# A nanobody against an actinomycete HTH LuxR-type domain

The starting nanobody covered a largely hydrophobic face of the target's C-terminal helix, a neighbouring loop, and an extended segment near the N-terminus. The target was an HTH LuxR-type domain-containing protein from Actinomycetes, possibly a single domain of it.

Target sequence: MHQSPGAAARSSRPAQSSRPALSSRERQILRHLAEGCTYAGTARRIGISVHTVDGYLRRIRAKTGVHTQAELIRLALMLGL

Starting nanobody: QVQLQESGGGLVQAGGSLRLSCAASGSLSGVIMMGWYRQAPGKQRELVAAINRDGMLLYANSVKGRFTISRDNAANTVYLQMNSLKPEDTAVYYCNVLRKESDDLWVQYWGQGTQVTVSS

Structure prediction before any mutation:
């Protein structure tokens, strides 16, 4: 029973789920964005293509649930990146 | 490991208020950030509000001014005060904890979710 309705209906020890969060490469990309790098600048510093940076950013948005670049930058600061 | 226990969801009329609670237990020393996500039927899970160790806050634009996240460090509990509720706030709300397990591994922990239903 994984996706269960509200905690009040399940006051006993509910099942927990966990998953790996951002990978080290995803964190590296967020750090460069928080430092003010463009996508192209980020790609140059890491040694990958801009298209690959875009792919990582799509994964980051899916994992973090944030939608705008401003939110991503704020999140990076909150994570200490 | 981190265990999360959520409470406070329910049915409320538009304009009303609810307060969600999430008590965290287990291995908490590596926790970086706690927060709330929500997921409406047929939609992707989205961040609602988060608070980090230093007290920095992030709110989704759709909830700014209406929702307030807070933390009681002594009780290892995070709260979401939801005021001026609208039908579009109807969703399952999930507590989330981000923990640094090691320099190379960060892990999210999820609660079971609590249903919030706002009737018009």
């Amino acid at each position: 029973m994984h996706q269960s309705p509200g905690a009040a209906a399940r006051s006993s020890r509910p099942a927990q789920s966990s998953r790996p969060a951002l990978s080290s490469r995803e964190r590296q990309i967020l750090r460069h964005l928080a430092e003010g790098c463009t996508y192209a600048g980020t790609a140059r510093r890491i040694g990958i293509s801009v298209h690959t940076v875009d792919g990582y950013l799509r994964r980051i948005r899916a994992k973090t649930g944030v939608h705008t670049q401003a939110e991503l930058i704020r999140l990076a600061l909150m994570l200490g990146l | 490991q981190v265990q999360l226990q959520e409470s406070g969801g329910g049915l409320v009329q538009a304009g009303g208020s609810l307060r969600l609670s999430c008590a965290a237990s287990g291995s908490l020393s590596g926790v970086i950030m706690m927060g709330w996500y929500r997921q409406a039927p047929g939609k992707q899970r989205e961040l609602v509000a988060a608070i980090n160790r230093d007290g920095m806050l992030l709110y989704a634009n759709s909830v700014k001014g209406r929702f307030t996240i807070s933390r009681d460090n002594a009780a290892n509990t995070v709260y979401l005060q939801m005021n001026s509720l609208k039908p579009e706030d109807t969703a399952v709300y999930y507590c989330n904890v981000l923990r640094k397990e090691s320099d190379d591994l960060w892990v999210q922990y999820w609660g079971q979710g609590t249903q919030v239903t706002v009737s018009s």

Every structure and binding outcome described here came from computational prediction, and none was measured. Residues are numbered sequentially along each chain, not by an antibody scheme.

At the outset, the binder's CDR1 and CDR2 met target helix residues Arg74, Leu75, Leu77, Met78 and Leu79, while its framework lay against target Thr64 to Val66. CDR3 and the framework after it made backbone hydrogen bonds with target Ser17, Arg19 and Ala21.

## CDR3 along the extended segment

The Val107→Met variant outperformed the starting design in predicted binding. In CDR3, valine had only grazed target Ser18, Arg19 and Ala21, whereas methionine lay against Ser18, Arg19 and Pro20. Its longer, flexible side chain probably reached surface that valine could not cover. Met107 was carried forward.

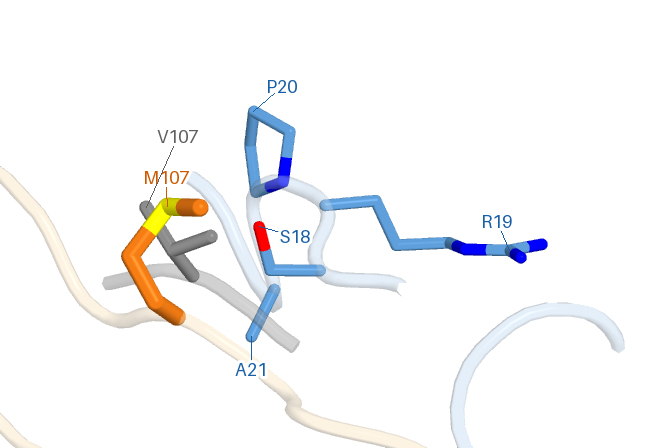
Binder Val107→Met beside target Ser18, Arg19, Pro20 and Ala21, with the old side chain gray, the new one orange and target residues blue. Dashes in these pictures mark polar contacts in a single prediction; the description keeps to bonds found in a majority of the models.

## The CDRs around target Met78 and Leu79

With Met33→Leu, the binder was predicted to engage the target about as before. In CDR1, methionine contacted target Leu75, Met78 and Leu79, and leucine kept only the latter two. A shorter hydrophobic residue apparently sufficed, but it offered no advantage, so Met33 stayed.

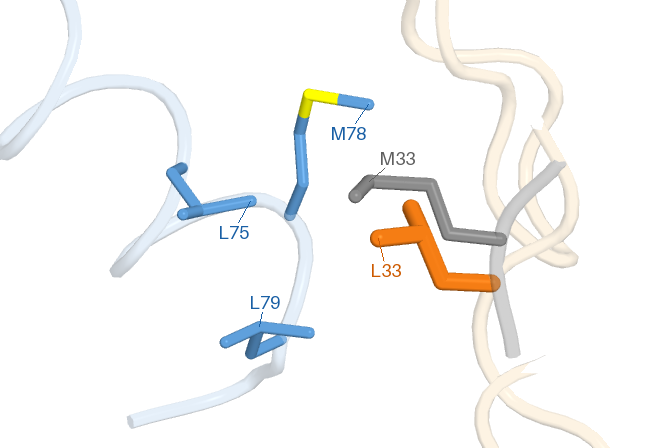
Binder Met33→Leu with target Leu75, Met78 and Leu79.

Introducing Leu98→Arg/Leu105→Pro gave much looser predicted binding. In CDR3, Leu98 had rested against target Leu79 and Leu105 had brushed target Pro20, but the variant could not be placed reliably. A charge beside a hydrophobic patch, or a proline constraining the loop, could each have been responsible. Neither substitution was kept.

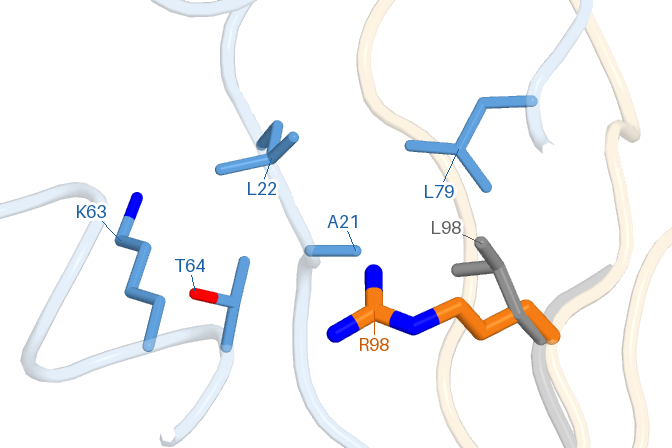
Binder Leu98→Arg, laid onto the earlier design's pose, with target Ala21, Leu22, Lys63, Thr64 and Leu79.

Against the best design so far, Asn52→Phe came out far worse in the prediction and was dropped. The CDR2 asparagine had sat against target Met78 and hydrogen-bonded to its backbone. With phenylalanine, no dependable binding arrangement emerged. The ring cannot make that hydrogen bond, and its bulk may also have crowded the helix.

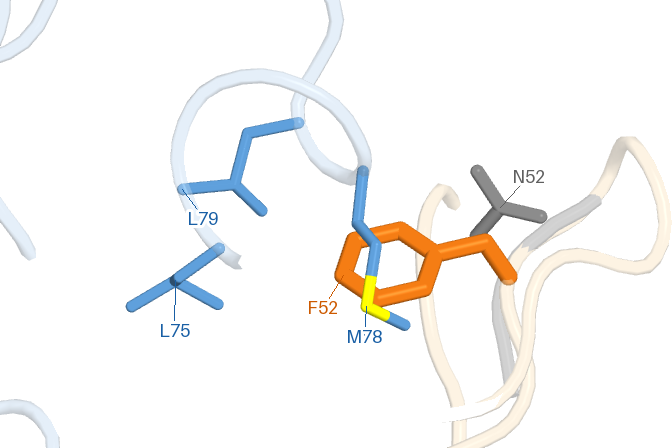
Binder Asn52→Phe, laid onto the earlier design's pose, with target Leu75, Met78 and Leu79.

Ile51→Leu left the modelled interaction essentially unchanged. At this CDR2 position both isomers made only glancing contact with target Met78, so moving the side-chain branch probably mattered little to the interface. Ile51 was retained.

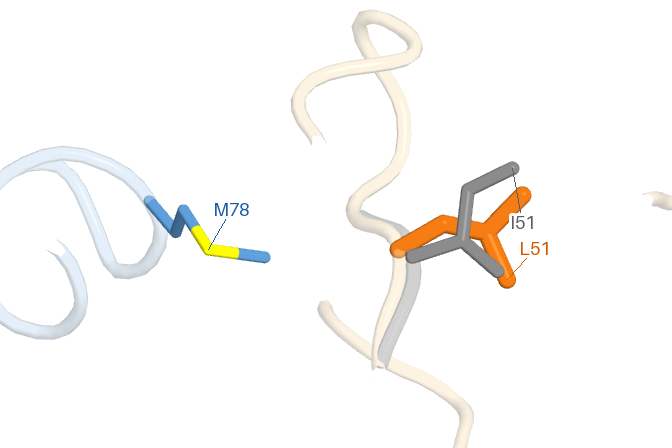
Binder Ile51→Leu near target Met78.

## CDR2 and CDR3 across the helices and extended segment

Leu58→Met/Trp106→Val was a regression in predicted binding from the best design so far. In CDR2, Met58 kept leucine's contact with target Met78 and added Val66 and Glu71. In CDR3, Val106 preserved the backbone hydrogen bond with target Ala21 but lost tryptophan's packing against Arg27, Leu79 and Leu81.

The backbone hydrogen bond to target Arg27 passed from binder Asp103 to Asp104. Binder Leu105 and Trp110 gained packing against target Pro20 and Ser17, respectively, while binder Leu4 lost its hydrogen bond to target Gln16 and binder Gln112 left target Ala15. Removing the large ring was a plausible cause of the decline, though this pair could not establish it. Both substitutions were discarded.

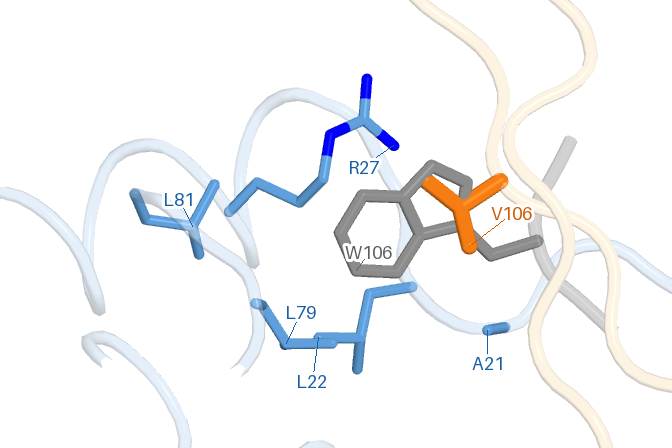
Binder Trp106→Val with target Ala21, Leu22, Arg27, Leu79 and Leu81.

The Leu98→Asp/Tyr109→Ser variant fell far short of the best design so far in computed binding. In CDR3, Asp98 still met target Leu79, but now set a carboxylate against hydrocarbon, and Ser109 did not sustain tyrosine's contact with target Ser18. Binder Leu4 and Trp110 lost their backbone hydrogen bonds to target Gln16 and Ser17, and binder Gln112 lost contact with target Ala15. Partial burial of a charge and loosening of the extended segment may both have contributed. The pair was not kept.

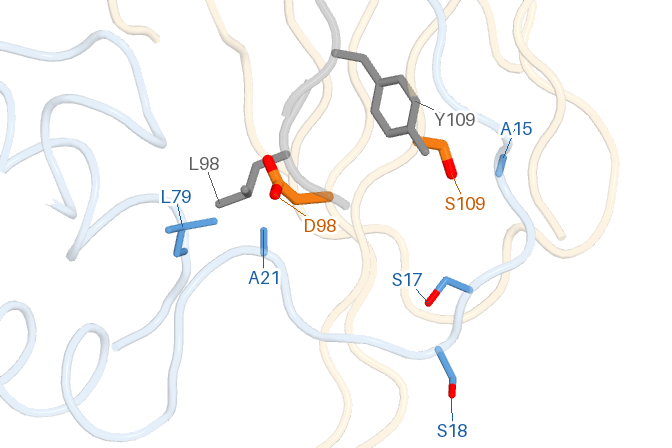
Binder Leu98→Asp/Tyr109→Ser with target Ala15, Ser17, Ser18, Ala21 and Leu79.

Carrying Asp103→Asn, the nanobody was expected to bind about as readily as before. This CDR3 residue hydrogen-bonded to target Arg27 through its backbone in both designs, which may explain why the side-chain charge was dispensable. Asp103 remained.

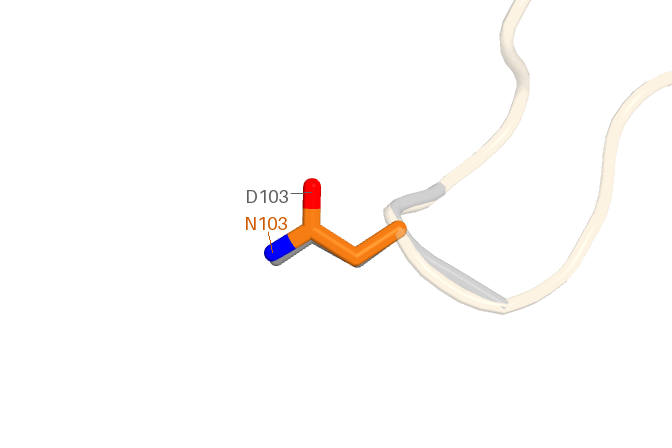
Binder Asp103→Asn, with no target residue close enough to be drawn.

When Asn52→Arg/Trp106→Ser was introduced, predicted binding became much weaker. The variant had no trustworthy placement on the target. It lacked both the CDR2 amide that had bonded to the backbone of target Met78 and the CDR3 ring that had covered target Arg27, Leu79 and Leu81. Their contributions could not be separated, and both original residues stayed.

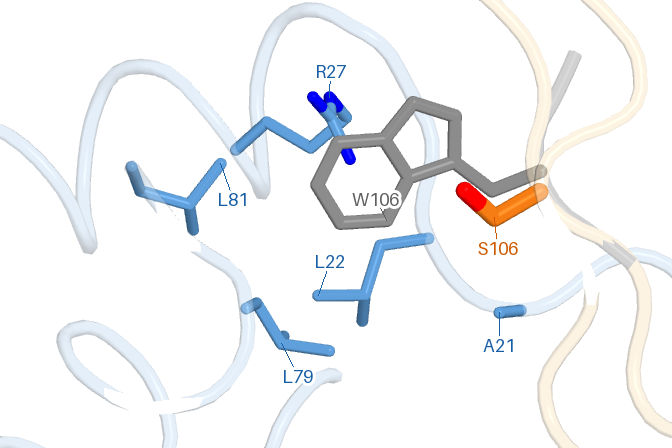
Binder Trp106→Ser with target Ala21, Leu22, Arg27, Leu79 and Leu81.

Compared with the best design so far, Met56→Tyr/Met107→Trp was predicted to be far worse. In CDR2, Met56 had nestled against target Leu77 and Met78, while tyrosine only skimmed Met78. In CDR3, Trp107 contacted target Ser18, Arg19 and Pro20, as methionine had. Binder Gln112 also lost contact with target Ala15. Poorer helix packing by a rigid ring was one possible explanation, but a cost from the bulkier Trp107 could not be excluded. Both methionines were retained.

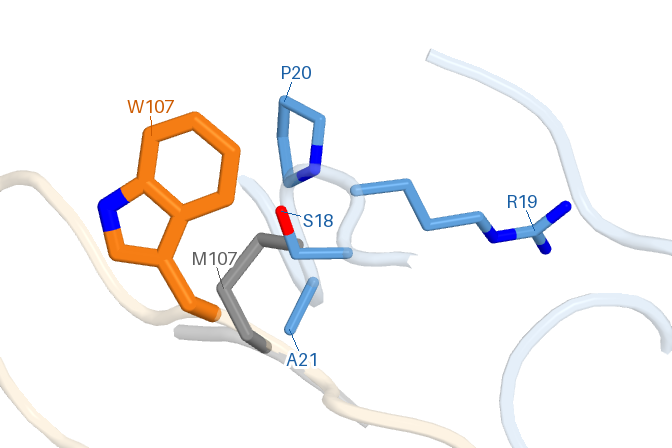
Binder Met107→Trp with target Ser18, Arg19, Pro20 and Ala21.

## CDR1 and CDR2 on the C-terminal helix

Leu57→Thr strengthened the predicted interaction. This CDR2 position hydrogen-bonded to target Arg74 through its backbone both before and after, and the contact changes lay elsewhere. Binder Met56 gained packing against target Arg74, as did binder Gln108 against target Arg19, while binder Leu47 lost it against target Val66. The small, β-branched threonine may have adjusted the local backbone, although its own contacts did not explain the gain. Thr57 was carried forward alongside Met107.

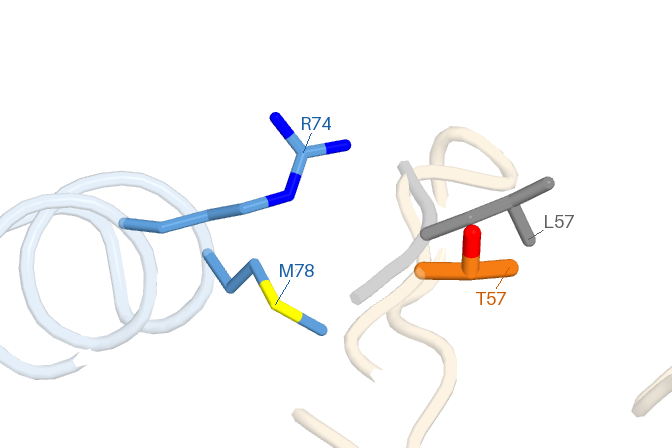
Binder Leu57→Thr with target Arg74 and Met78.

With Ile32→Phe added, the nanobody was predicted to bind less readily. In the best design so far, this CDR1 isoleucine lightly touched target Met78 and Leu79, whereas phenylalanine made fuller contact with Leu79. The contacts did not account for the decline, and Ile32 was kept.

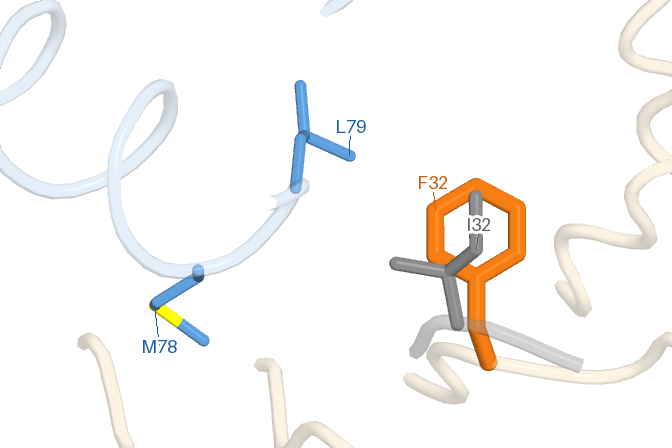
Binder Ile32→Phe with target Met78 and Leu79.

Introducing Leu58→Ile led to much looser modelled binding. The CDR2 leucine had lain against target Glu71 and Met78, but the binder shifted, leaving isoleucine against target Leu22 and Arg27. Binder Leu4 lost its hydrogen bond to target Gln16, and binder Gln108 its packing against target Arg19. Branching closer to the backbone may have fitted the original arrangement poorly, despite the unchanged size. Leu58 stayed.

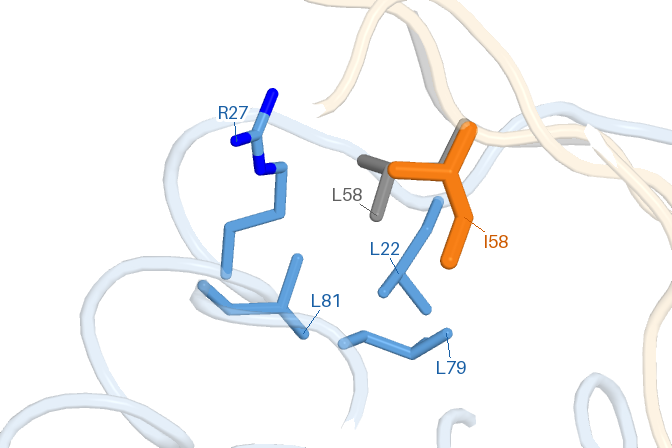
Binder Leu58→Ile, with the old binder laid onto the new pose, beside target Leu22, Arg27, Leu79 and Leu81.

Met33→Leu, now tested with Thr57 present, was computed to be roughly equivalent to the best design so far. The CDR1 leucine again contacted target Met78 and Leu79 without reaching Leu75, supporting the idea that this extra contact added little. Methionine was retained.

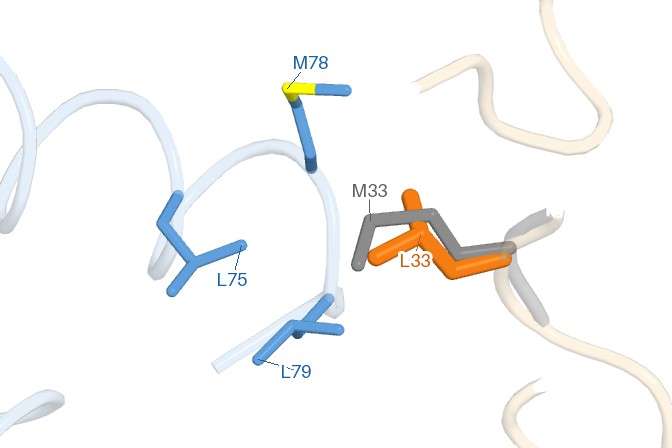
Binder Met33→Leu beside target Leu75, Met78 and Leu79.

Asn52→Tyr greatly weakened the predicted interaction and was discarded. As with phenylalanine at this CDR2 position, the complex could not be modelled with confidence. Tyrosine's hydroxyl can donate a hydrogen bond, but it probably sat too far out to replace asparagine's bond to the backbone of target Met78.

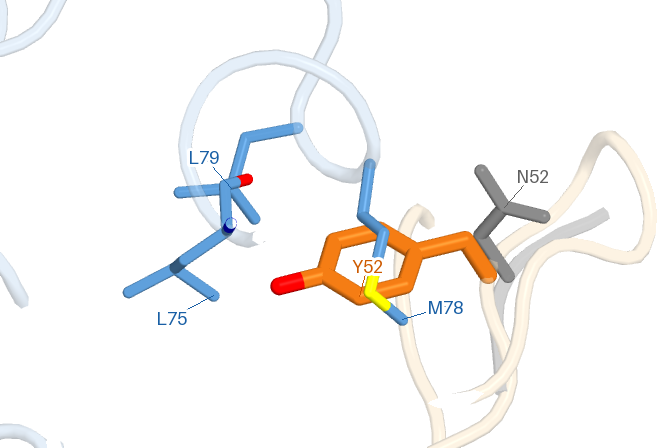
Binder Asn52→Tyr, laid onto the earlier design's pose, with target Leu75, Met78 and Leu79.

## CDR3 between target Ala21 and Leu79

Trp106→Val on its own was a large predicted regression from the best design so far. The backbone hydrogen bond with target Ala21 survived, but packing against target Arg27, Leu79 and Leu81 disappeared. Binder Asp104 again replaced Asp103 in bonding to target Arg27, and binder Leu105 settled against target Pro20. Binder Gln108 lost its packing against target Arg19, and binder Trp110 its backbone bond with target Ser17. This variant isolated the cost of replacing the tryptophan, whose broad ring probably both covered the target and held CDR3 in position. Trp106 was kept.

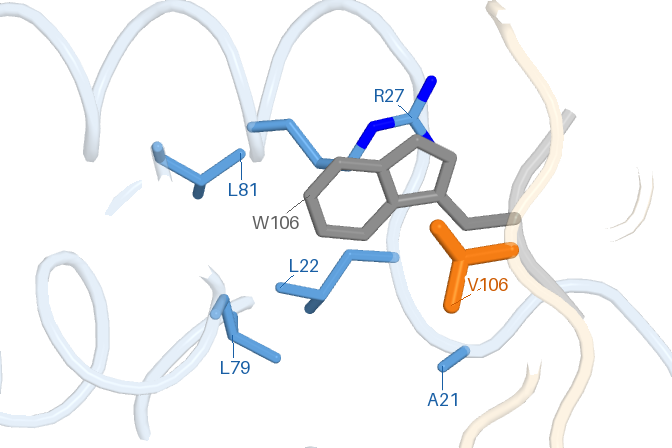
Binder Trp106→Val beside target Ala21, Leu22, Arg27, Leu79 and Leu81.

The Leu98→Ile/Gln108→Ser variant surpassed the best design so far in predicted binding. Binder Leu98 had by then only brushed target Ala21 and Leu79, and isoleucine kept just the light touch on Leu79. Binder Ser108 preserved the backbone hydrogen bond with target Arg19 and the contact with Ala21, but gave up glutamine's packing against Arg19. These contacts did not explain the improvement, and neither substitution could be credited alone. Both were carried forward.

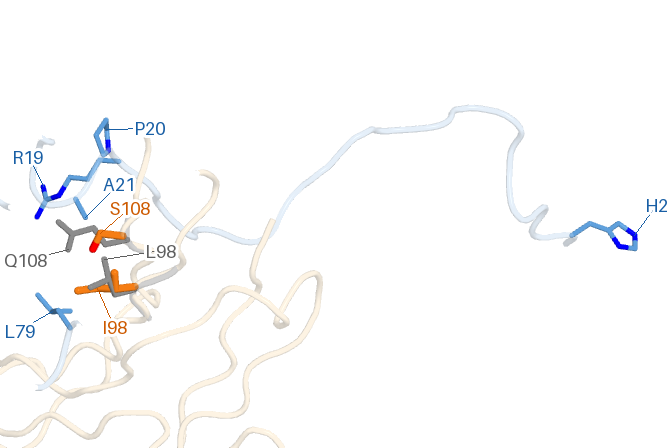
Binder Leu98→Ile/Gln108→Ser with target His2, Arg19, Pro20, Ala21 and Leu79.

## The whole interface

The best design overall carried Leu57→Thr/Leu98→Ile/Val107→Met/Gln108→Ser. It was predicted to bind far better than the starting nanobody, and its interface was modelled with confidence, although binder Arg45 lay near the like charge of target Arg19.

Final nanobody: QVQLQESGGGLVQAGGSLRLSCAASGSLSGVIMMGWYRQAPGKQRELVAAINRDGMTLYANSVKGRFTISRDNAANTVYLQMNSLKPEDTAVYYCNVIRKESDDLWMSYWGQGTQVTVSS

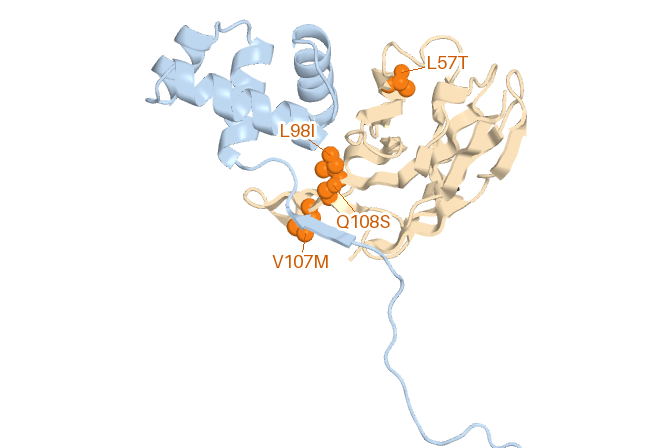
The whole final complex, with the target pale blue, the binder pale orange and side chains that differ from the start shown as orange spheres.

The predictions favored a binder that covered the hydrophobic patch around target Met78 and Leu79 while pairing its backbone with target Ser17, Arg19 and Ala21. The clearest preferences in the binder were a compact hydrogen-bonding asparagine at 52, leucine over isoleucine at 58, and a broad tryptophan ring at 106. Flexible methionine at 107 and threonine at 57 each improved predicted binding, and Ile98 with Ser108 did so as a pair. Binder positions 33, 51 and 103 tolerated conservative substitutions without benefit.

The predictions argued against aromatic residues at binder position 52, phenylalanine at 32, isoleucine at 58 and a small side chain at 106. Charged residues at 98, Pro105, Ser109, Tyr56 and Trp107 also appeared in designs with much poorer predicted binding, but only within paired substitutions, so the case for avoiding each was less certain.